The target is a BrnT family toxin, part of a bacterial toxin-antitoxin system. The site is a stretch of β-sheet rich in aromatic side chains, together with nearby helices and acidic loops.

The target sequence: MPYSYIFSWDSNKAIINERKHKVTFEIASQVFKDPNALTIFDDENSVDEERWITLGRVKPKGLLLVIHTYLEYNAEQSLIRIISARKATKRETNDYQGDLR

The starting binder, a nanobody: EVQLVESGGGVVQPGGSLRLSCAASGFTLSGGINYWYRQAAGIERELIASIYPRGFTFYVDSVKGRFTISRDNSENTMYLQMNSLRAEDTGLYYCAKLDLKNGRRVSLPGRSKYWGQGTLVTVSS

Predicted starting complex, target first:
């Protein structure tokens, strides 16, 4: 990858998210390694920072939906703060599969 | 046809002000994320400011408090007001737009943006 990602997150939100959704933010960060990830701007929740929704495959959890920030600072560095993560729904899985090719 | 055209660049003394414009045609600016980037000689293009569909703005630390991004939706034009200019602000200034579509794949690294041709700002002491 020509870009460098720097990941961060609020530790309390990570604990709550793991309890609620059984997904760690460490695992969630791996969605950004999926070359087929689907990323959509989260307009409703982009109030004071650029927020995105990324749908990507991660072993062994499968397809995850991750809400995160994104700041493309320059050509070599982007900052990503993970906000929440969960397993994809069937509708979201169909969206991912329908977008392939 | 989609076009972004920057204007308003020029030569100013340190401490001076300039207002850059970015006129868009073929799409609406409010339907996407709009950016100002700049490129100094020998340096990669860098983000300086963003304005989002709901109107919130972001600035990098080096320009915060001196630069103001704004958008006039009726004129489909974005602006960059630059005050208290410094020699390090010299560079080619680009406007850019990221088009937003629900359900469409967008690769985060190297996200496809529409770019203008740039307008030169020279701060000369």
């Amino acid at each position: 990858m020509p870009y460098s990602y720097i990941f961060s997150w609020d530790s309390n939100k990570a604990i709550i998210n793991e309890r609620k959704h059984k997904v760690t933010f460490e695992i969630a960060s791996q969605v950004f390694k999926d070359p087929n990830a689907l990323t959509i701007f989260d307009d409703e929740n982009s109030v004071d920072e650029e927020r995105w929704i990324t749908l990507g495959r991660v072993k062994p959890k499968g397809l995850l939906l991750v809400i995160h920030t994104y700041l493309e600072y320059n050509a070599e560095q982007s900052l990503i703060r993970i906000i929440s993560a969960r397993k994809a729904t069937k509708r979201e899985t169909n969206d991912y599969q329908g977008d392939l090719r | 046809e989609v076009q972004l055209v920057e204007s308003g660049g020029g030569v100013v003394q340190p401490g001076g002000s300039l207002r850059l414009s970015c006129a868009a045609s073929g799409f609406t600016l409010s339907g996407g994320i709009n950016y100002w980037y700049r490129q100094a000689a020998g340096i990669e293009r860098e983000l300086i400011a963003s304005i989002y569909p709901r109107g919130f703005t972001f600035y990098v630390d080096s320009v915060k408090g001196r630069f103001t991004i704004s958008r006039d939706n009726s004129e489909n034009t974005m602006y960059l007001q630059m005050n208290s200019l410094r020699a390090e602000d010299t560079g080619l200034y680009y406007c850019a737009k990221l088009d937003l579509k629900n359900g469409r794949r967008v690769s985060l690294p190297g996200r496809s943006k529409y770019w203008g041709q740039g307008t030169l700002v020279t701060v000369s002491s």

Numbering runs sequentially along each chain, not by an antibody scheme, and residues are the binder's unless marked as the target's. Every structure and effect here comes from comparing computed models of the complex, not from measurement.

The first mutant has arginine in place of Ile33, a CDR1 residue lying against target Phe41 and Trp52. The predicted verdict is a severely impaired binder, and the starting design remains the parent sequence. The model finds no convincing placement for the mutant, probably because a long, charged side chain suits this aromatic patch poorly.

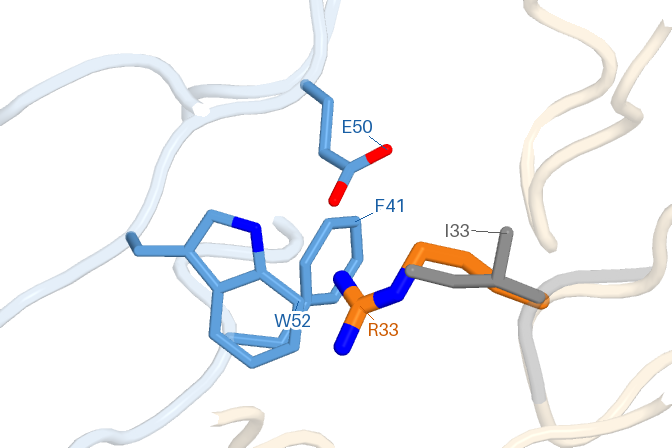
Arginine (orange) in place of Ile33 (gray), overlaid on the parent pose, with target Phe41, Glu50 and Trp52 in blue. These views use one predicted model apiece and draw its polar contacts as dashes; the text counts only contacts that most of the models share.

Next is isoleucine in place of Gly110, which in CDR3 only grazes target Tyr3. With this mutation adopted, the target is expected to be held more tightly, so the mutant becomes the parent sequence. Isoleucine rests against target Trp52 and Tyr70, and its backbone hydrogen-bonds to the latter. It likely covers aromatic surface that glycine leaves bare. Arg104 also gains a backbone pairing with target Phe41.

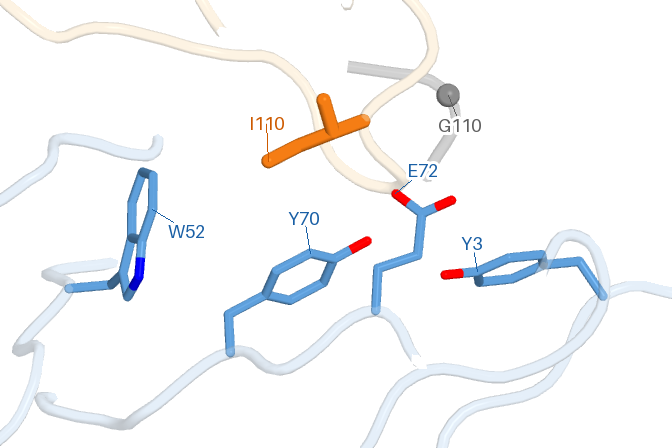
Isoleucine in place of Gly110, with target Tyr3, Trp52, Tyr70 and Glu72.

Aspartate in place of Asn102 alters a CDR3 residue with no lasting target contact. According to the model, binding is essentially unaffected, and the mutation is not kept. Aspartate finds no partner either, which may be why the added charge matters little.

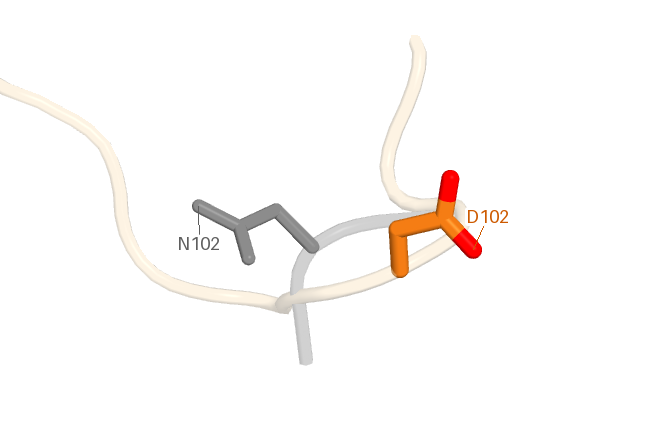
Aspartate in place of Asn102, with no target residue near enough to show.

Arginine in place of Tyr52 changes a CDR2 ring that touches target Phe41 and Glu50. The computed verdict is an impaired binder, so tyrosine stays. Arginine still meets target Phe41 and bonds to the backbone of target Ser46, but Phe56 loses its contact with that serine. Tyrosine seems to fit better alongside its neighbour.

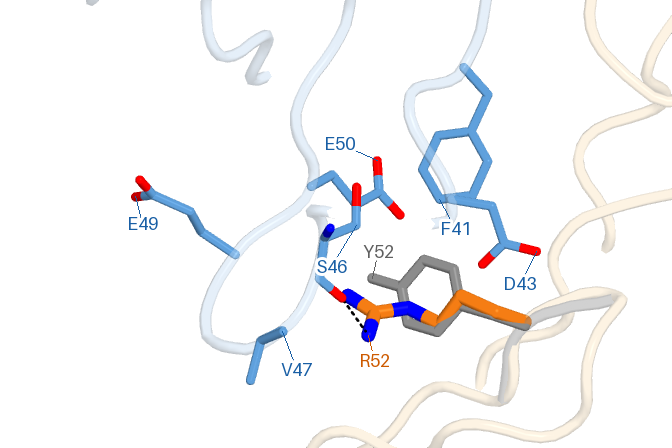
Arginine in place of Tyr52, with target Phe41, Ser46 and Glu50.

One CDR3 mutant combines aspartate in place of Leu100 with leucine in place of Pro109, residues that contact target Phe41 and Tyr3 respectively. Should the pair be adopted, the predicted hold on the target weakens, so both are dropped. The binder shifts: Asp100 has no stable partner, Leu109 reaches target Tyr5 and Pro35, and Ile33 and Tyr52 leave target Phe41. Uncovering that ring may be the cost, though neither mutation can be singled out.

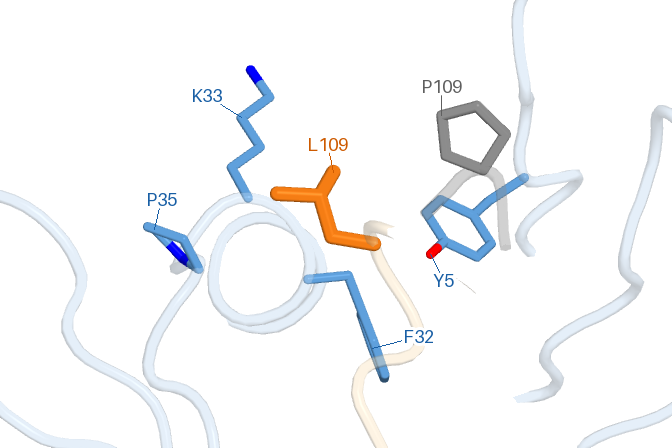
Leucine in place of Pro109, with target Tyr5, Phe32, Lys33 and Pro35.

Leucine in place of Arg54 changes a CDR2 residue that lies against target Asp43, forming a salt bridge and a hydrogen bond to its backbone. In the model, binding falls sharply, and arginine is retained. No reliable arrangement of the complex emerges. Leucine offers neither charge nor a side-chain donor, which suggests that this polar link anchors the loop.

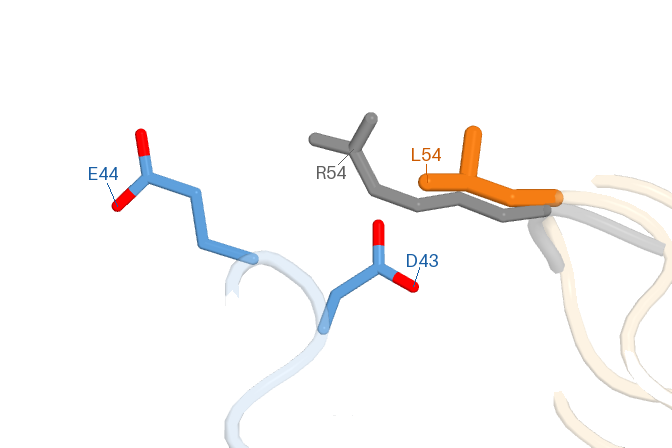
Leucine in place of Arg54, overlaid on the parent pose, with target Asp43 and Glu44.

Glycine in place of Pro109 comes with proline in place of Ser112. In the parent's CDR3, Pro109 leans on target Tyr3, while Ser112 has no consistent contact. The prediction is a greatly impaired binder, and the parent sequence stands. The model cannot dock this mutant with confidence. Loosening the backbone at one point and stiffening it at another may reshape the loop, but the effects cannot be separated.

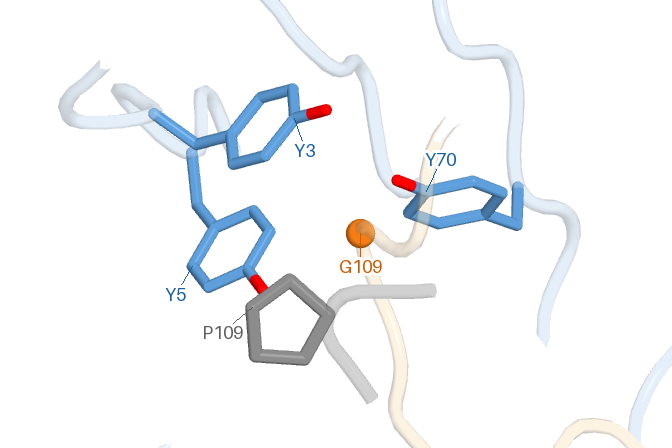
Glycine in place of Pro109, with target Tyr3, Tyr5 and Tyr70.

Arginine in place of Ile33 now appears on the Ile110 background, where Ile33 still touches target Phe41 and Trp52. Were it adopted, the modelled grip would be far weaker, so isoleucine stays. Arginine keeps only target Phe41, and Arg54 loses its salt bridge to target Asp43. A poor fit here apparently disturbs CDR2 as well.

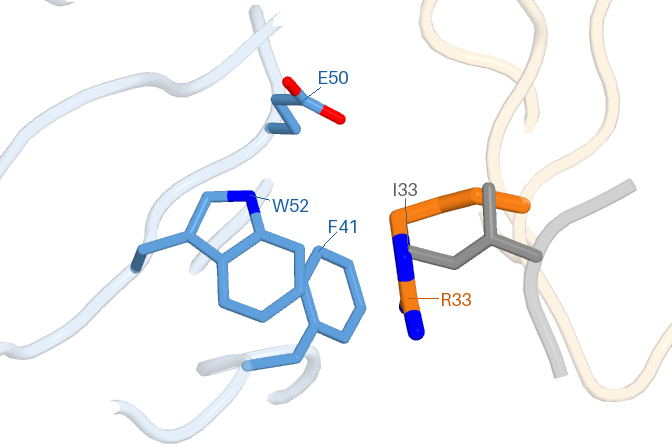
Arginine in place of Ile33, with target Phe41, Glu50 and Trp52.

Lysine in place of Arg105 alters a CDR3 residue that rests on target Ile40 and pairs with target Asp99. The model leaves binding about where it was, and the parent sequence is unchanged. Lysine preserves both interactions and also touches target Leu38, so either long, positive side chain seems to serve.

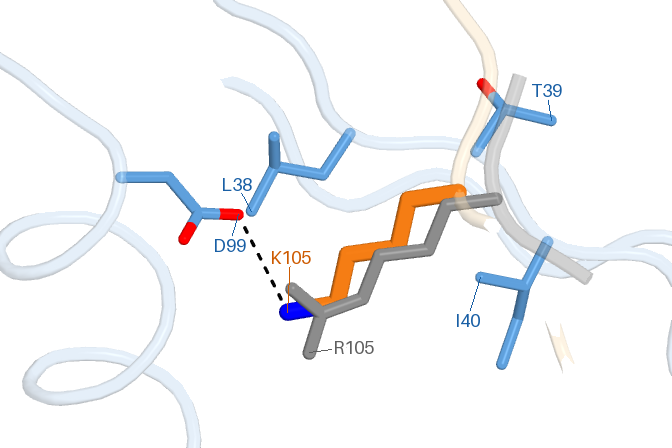
Lysine in place of Arg105, with target Leu38, Ile40 and Asp99.

Alanine in place of Gly103 adds a methyl group where CDR3 just brushes target Ile40. The predicted verdict is an equivalent binder, and glycine remains. Alanine's contact is just as marginal, so it probably buries little extra surface.

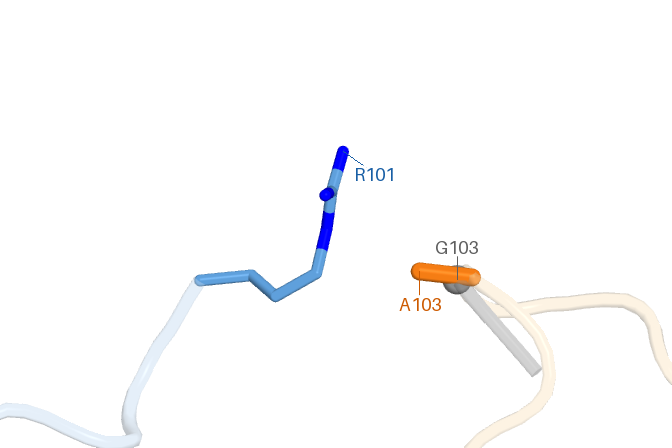
Alanine in place of Gly103, with target Arg101.

Alanine in place of Leu98 shortens a CDR3 side chain that scarcely reaches target Trp52. Should it be adopted, the target is predicted to be held more weakly, so it is set aside. Alanine has no steady partner, and Ile33, Leu100 and Arg104 all lose their packing against target Phe41. Leucine may therefore matter mainly as a support for its neighbours.

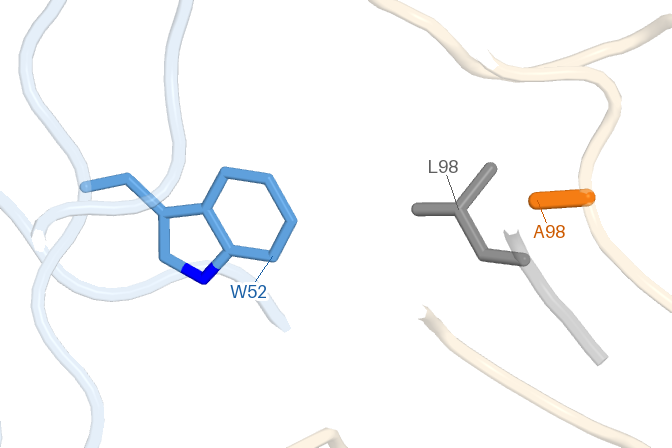
Alanine in place of Leu98, with target Trp52.

Tryptophan in place of Tyr52 enlarges the ring that meets target Phe41 and Glu50. According to the model, this decreases binding, and tyrosine is kept. The indole leaves target Phe41 for the loop from target Ser46 to Glu50, where Phe56 loses part of its footing. Like arginine, it appears to compete with Phe56 for surface already covered.

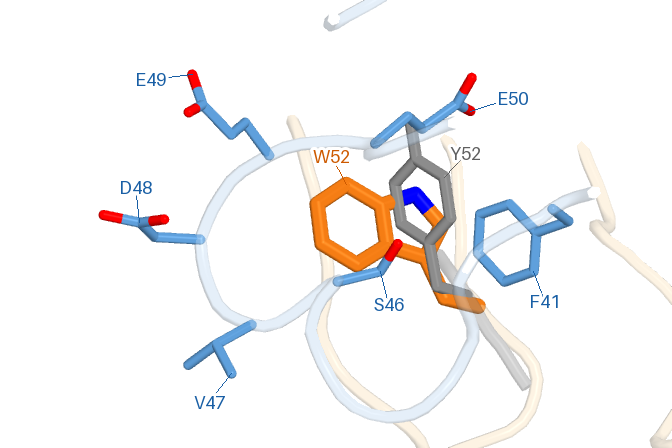
Tryptophan in place of Tyr52, with target Phe41 and Ser46 through Glu50.

Tryptophan in place of Phe58 enlarges another CDR2 ring, this one sitting on target Leu71. It is computed to be an equivalent binder and is not carried forward. Tryptophan sits on the same leucine, so there seems to be room for the bulk but nothing new to reach.

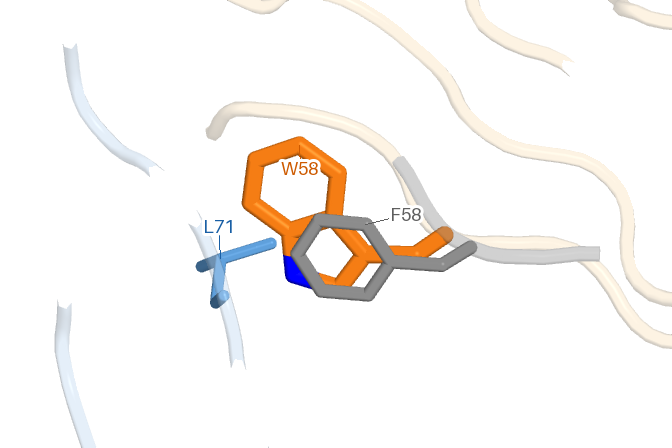
Tryptophan in place of Phe58, with target Leu71.

Glycine in place of Arg104 is paired with histidine in place of Ile110. Arg104 lies against target Phe41 and Asp43, with a backbone bond to the first and a salt bridge to the second, while Ile110 covers target Trp52 and Tyr70. With both adopted, the modelled hold tightens, and this becomes the parent sequence. Gly104 keeps the backbone bond, His110 turns to target Tyr3, and Pro109 takes over the backbone bond to target Tyr70. CDR3 may settle more comfortably, but the contacts do not clearly explain the gain or assign it to either mutation.

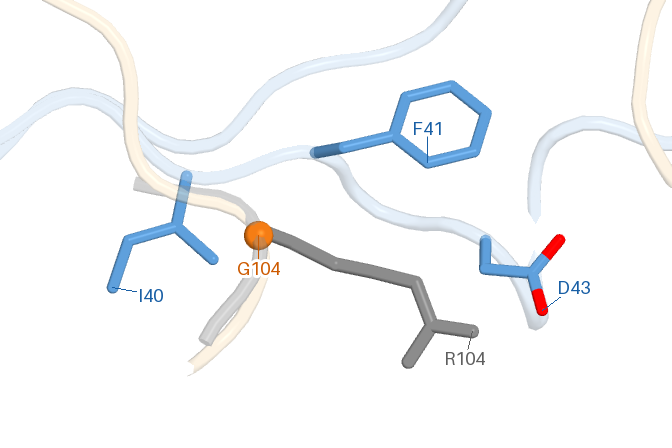
Glycine in place of Arg104, with target Ile40, Phe41 and Asp43.

Glutamine in place of Arg54 comes with lysine in place of Leu108. Arg54 bridges to target Asp43, and Leu108 in CDR3 nestles among target Phe32, Thr39 and Tyr70. The model shows a large drop in binding, and neither is kept. Glutamine retains the hydrogen bond to the backbone of target Asp43 but not the salt bridge, and lysine makes no stable contact. The lost charge pair, the vacated hydrophobic patch or both could be responsible.

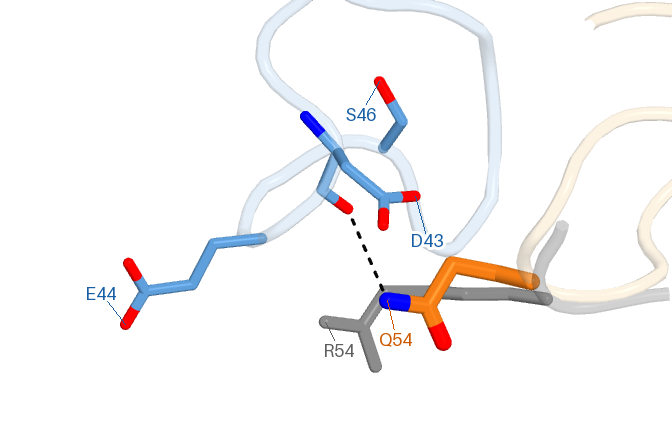
Glutamine in place of Arg54, with target Asp43, Glu44 and Ser46.

Histidine in place of Pro53 changes a CDR2 residue that presses on target Phe41. The predicted verdict is an improved binder, which becomes the parent sequence. Histidine itself has no persistent contact, but Tyr52 moves from target Glu50 to lie on target Phe41 and hydrogen-bond to target Asp43, while Tyr35 bonds to the freed glutamate. The benefit looks indirect, perhaps because removing proline lets the loop adjust.

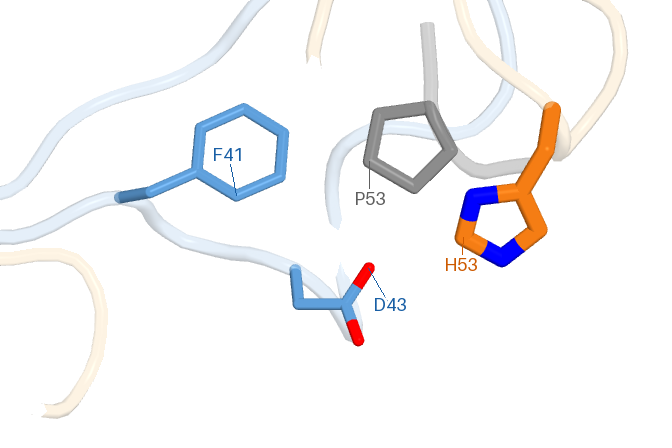
Histidine in place of Pro53, with target Phe41 and Asp43.

Tyrosine in place of Lys113 alters a CDR3 residue salt-bridged to target Glu72. Were it adopted, a weaker hold would be expected, so lysine stays. Tyrosine touches and hydrogen-bonds to that glutamate, while His110 loses its own bond there. A neutral hydroxyl is probably a poor substitute for positive charge on this acidic edge.

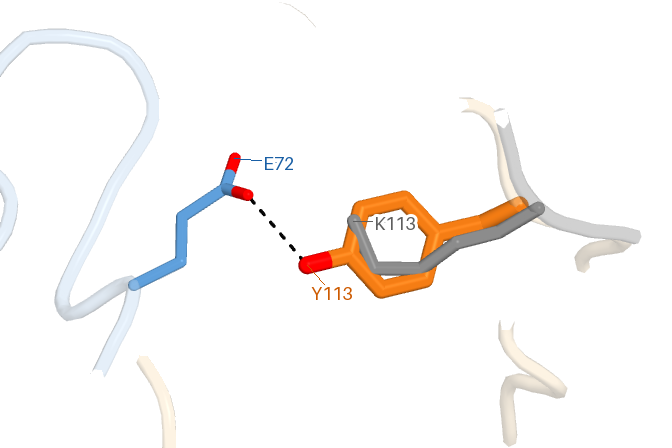
Tyrosine in place of Lys113, with target Glu72.

Leucine in place of Arg54 now appears on the His53 background, where the arginine still pairs with target Asp43. According to the model, binding decreases greatly, and the parent sequence stands. Leucine merely skims target Ser46, and Tyr52 loses its contacts with target Phe41 and Asp43. Every mutant lacking Arg54 fares badly, which points to the salt bridge.

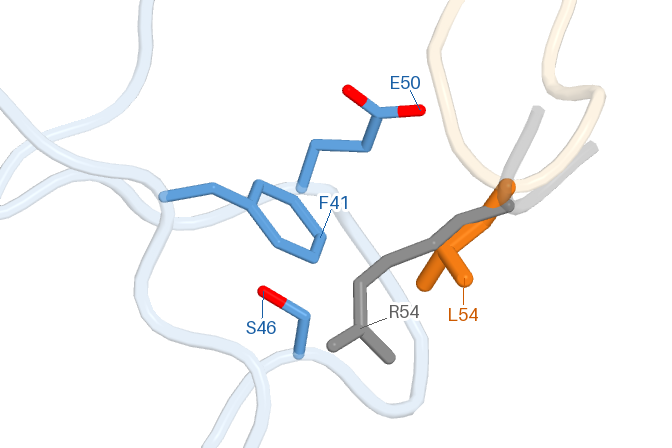
Leucine in place of Arg54, with target Phe41, Ser46 and Glu50.

Glutamate in place of His110 changes a residue that now touches target Tyr3 and Ala75 and hydrogen-bonds to target Glu72 and the Ala75 backbone. The computed verdict is a severely impaired binder, so histidine remains. Glutamate makes new hydrogen bonds to target Tyr5 and Tyr70, but lacks those of histidine, and framework Glu46 and Leu47 lose contacts with target Tyr73. Repulsion from target Glu72 is a plausible cause, since the uncharged residues tried here are all tolerated.

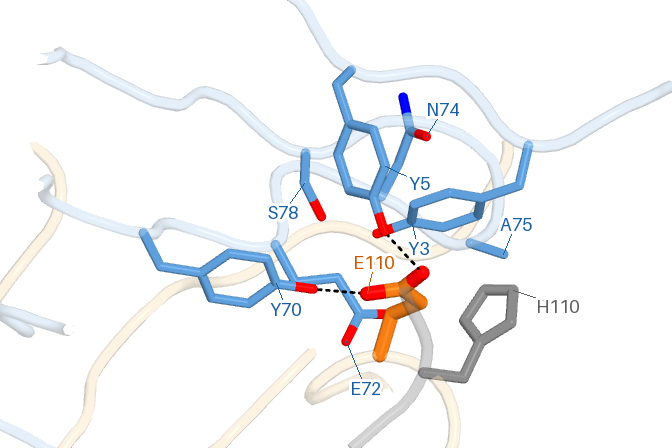
Glutamate in place of His110, with target Tyr3, Tyr5, Tyr70, Glu72 and Ala75.

The best design carries histidine in place of Pro53, glycine in place of Arg104 and histidine in place of Gly110. Its interface is modelled with confidence, and it is predicted to bind far better than the start.

Its sequence: EVQLVESGGGVVQPGGSLRLSCAASGFTLSGGINYWYRQAAGIERELIASIYHRGFTFYVDSVKGRFTISRDNSENTMYLQMNSLRAEDTGLYYCAKLDLKNGGRVSLPHRSKYWGQGTLVTVSS

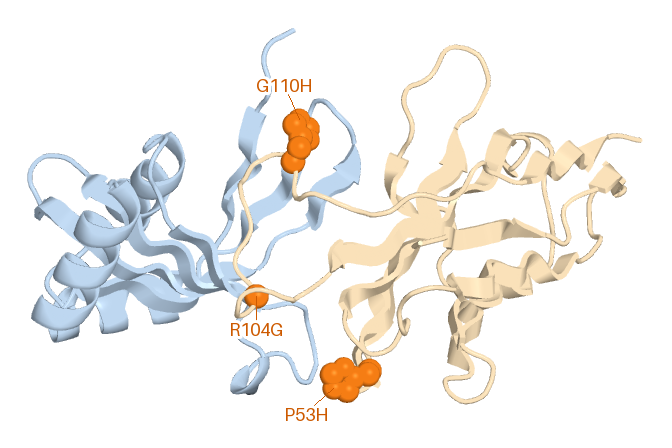
The final complex, with the target pale blue, the binder pale orange and side chains that differ from the start as orange spheres.

The predictions favor a binder that covers this target's aromatic surface with hydrophobic side chains: Ile33 and Leu100 on target Phe41, Leu98 on target Trp52, and Leu108 against target Phe32 and Tyr70. In CDR2 they prefer tyrosine at 52, leaving Phe56 room on the target's acidic loop, and accept either aromatic tried at 58. Backbone hydrogen bonds from Gly104, Val106 and Leu47 to target Phe41, Thr39 and Tyr73 add to this core.

Around it, they favor positive charge facing the target's carboxylates: above all Arg54 at target Asp43, then Lys113 alongside Arg111 at target Glu72, and arginine or lysine at 105 for target Asp99. Histidine is preferred to proline at 53, and 110 suits a sizeable uncharged residue, either isoleucine or, together with Gly104, histidine. They disfavor arginine at 33, longer or bulkier residues at 52, a small one at 98, an acid at 110 and loss of charge at 54 or 113. Replacing Leu100, Leu108 or Pro109 also looks risky, though that evidence comes only from double mutants.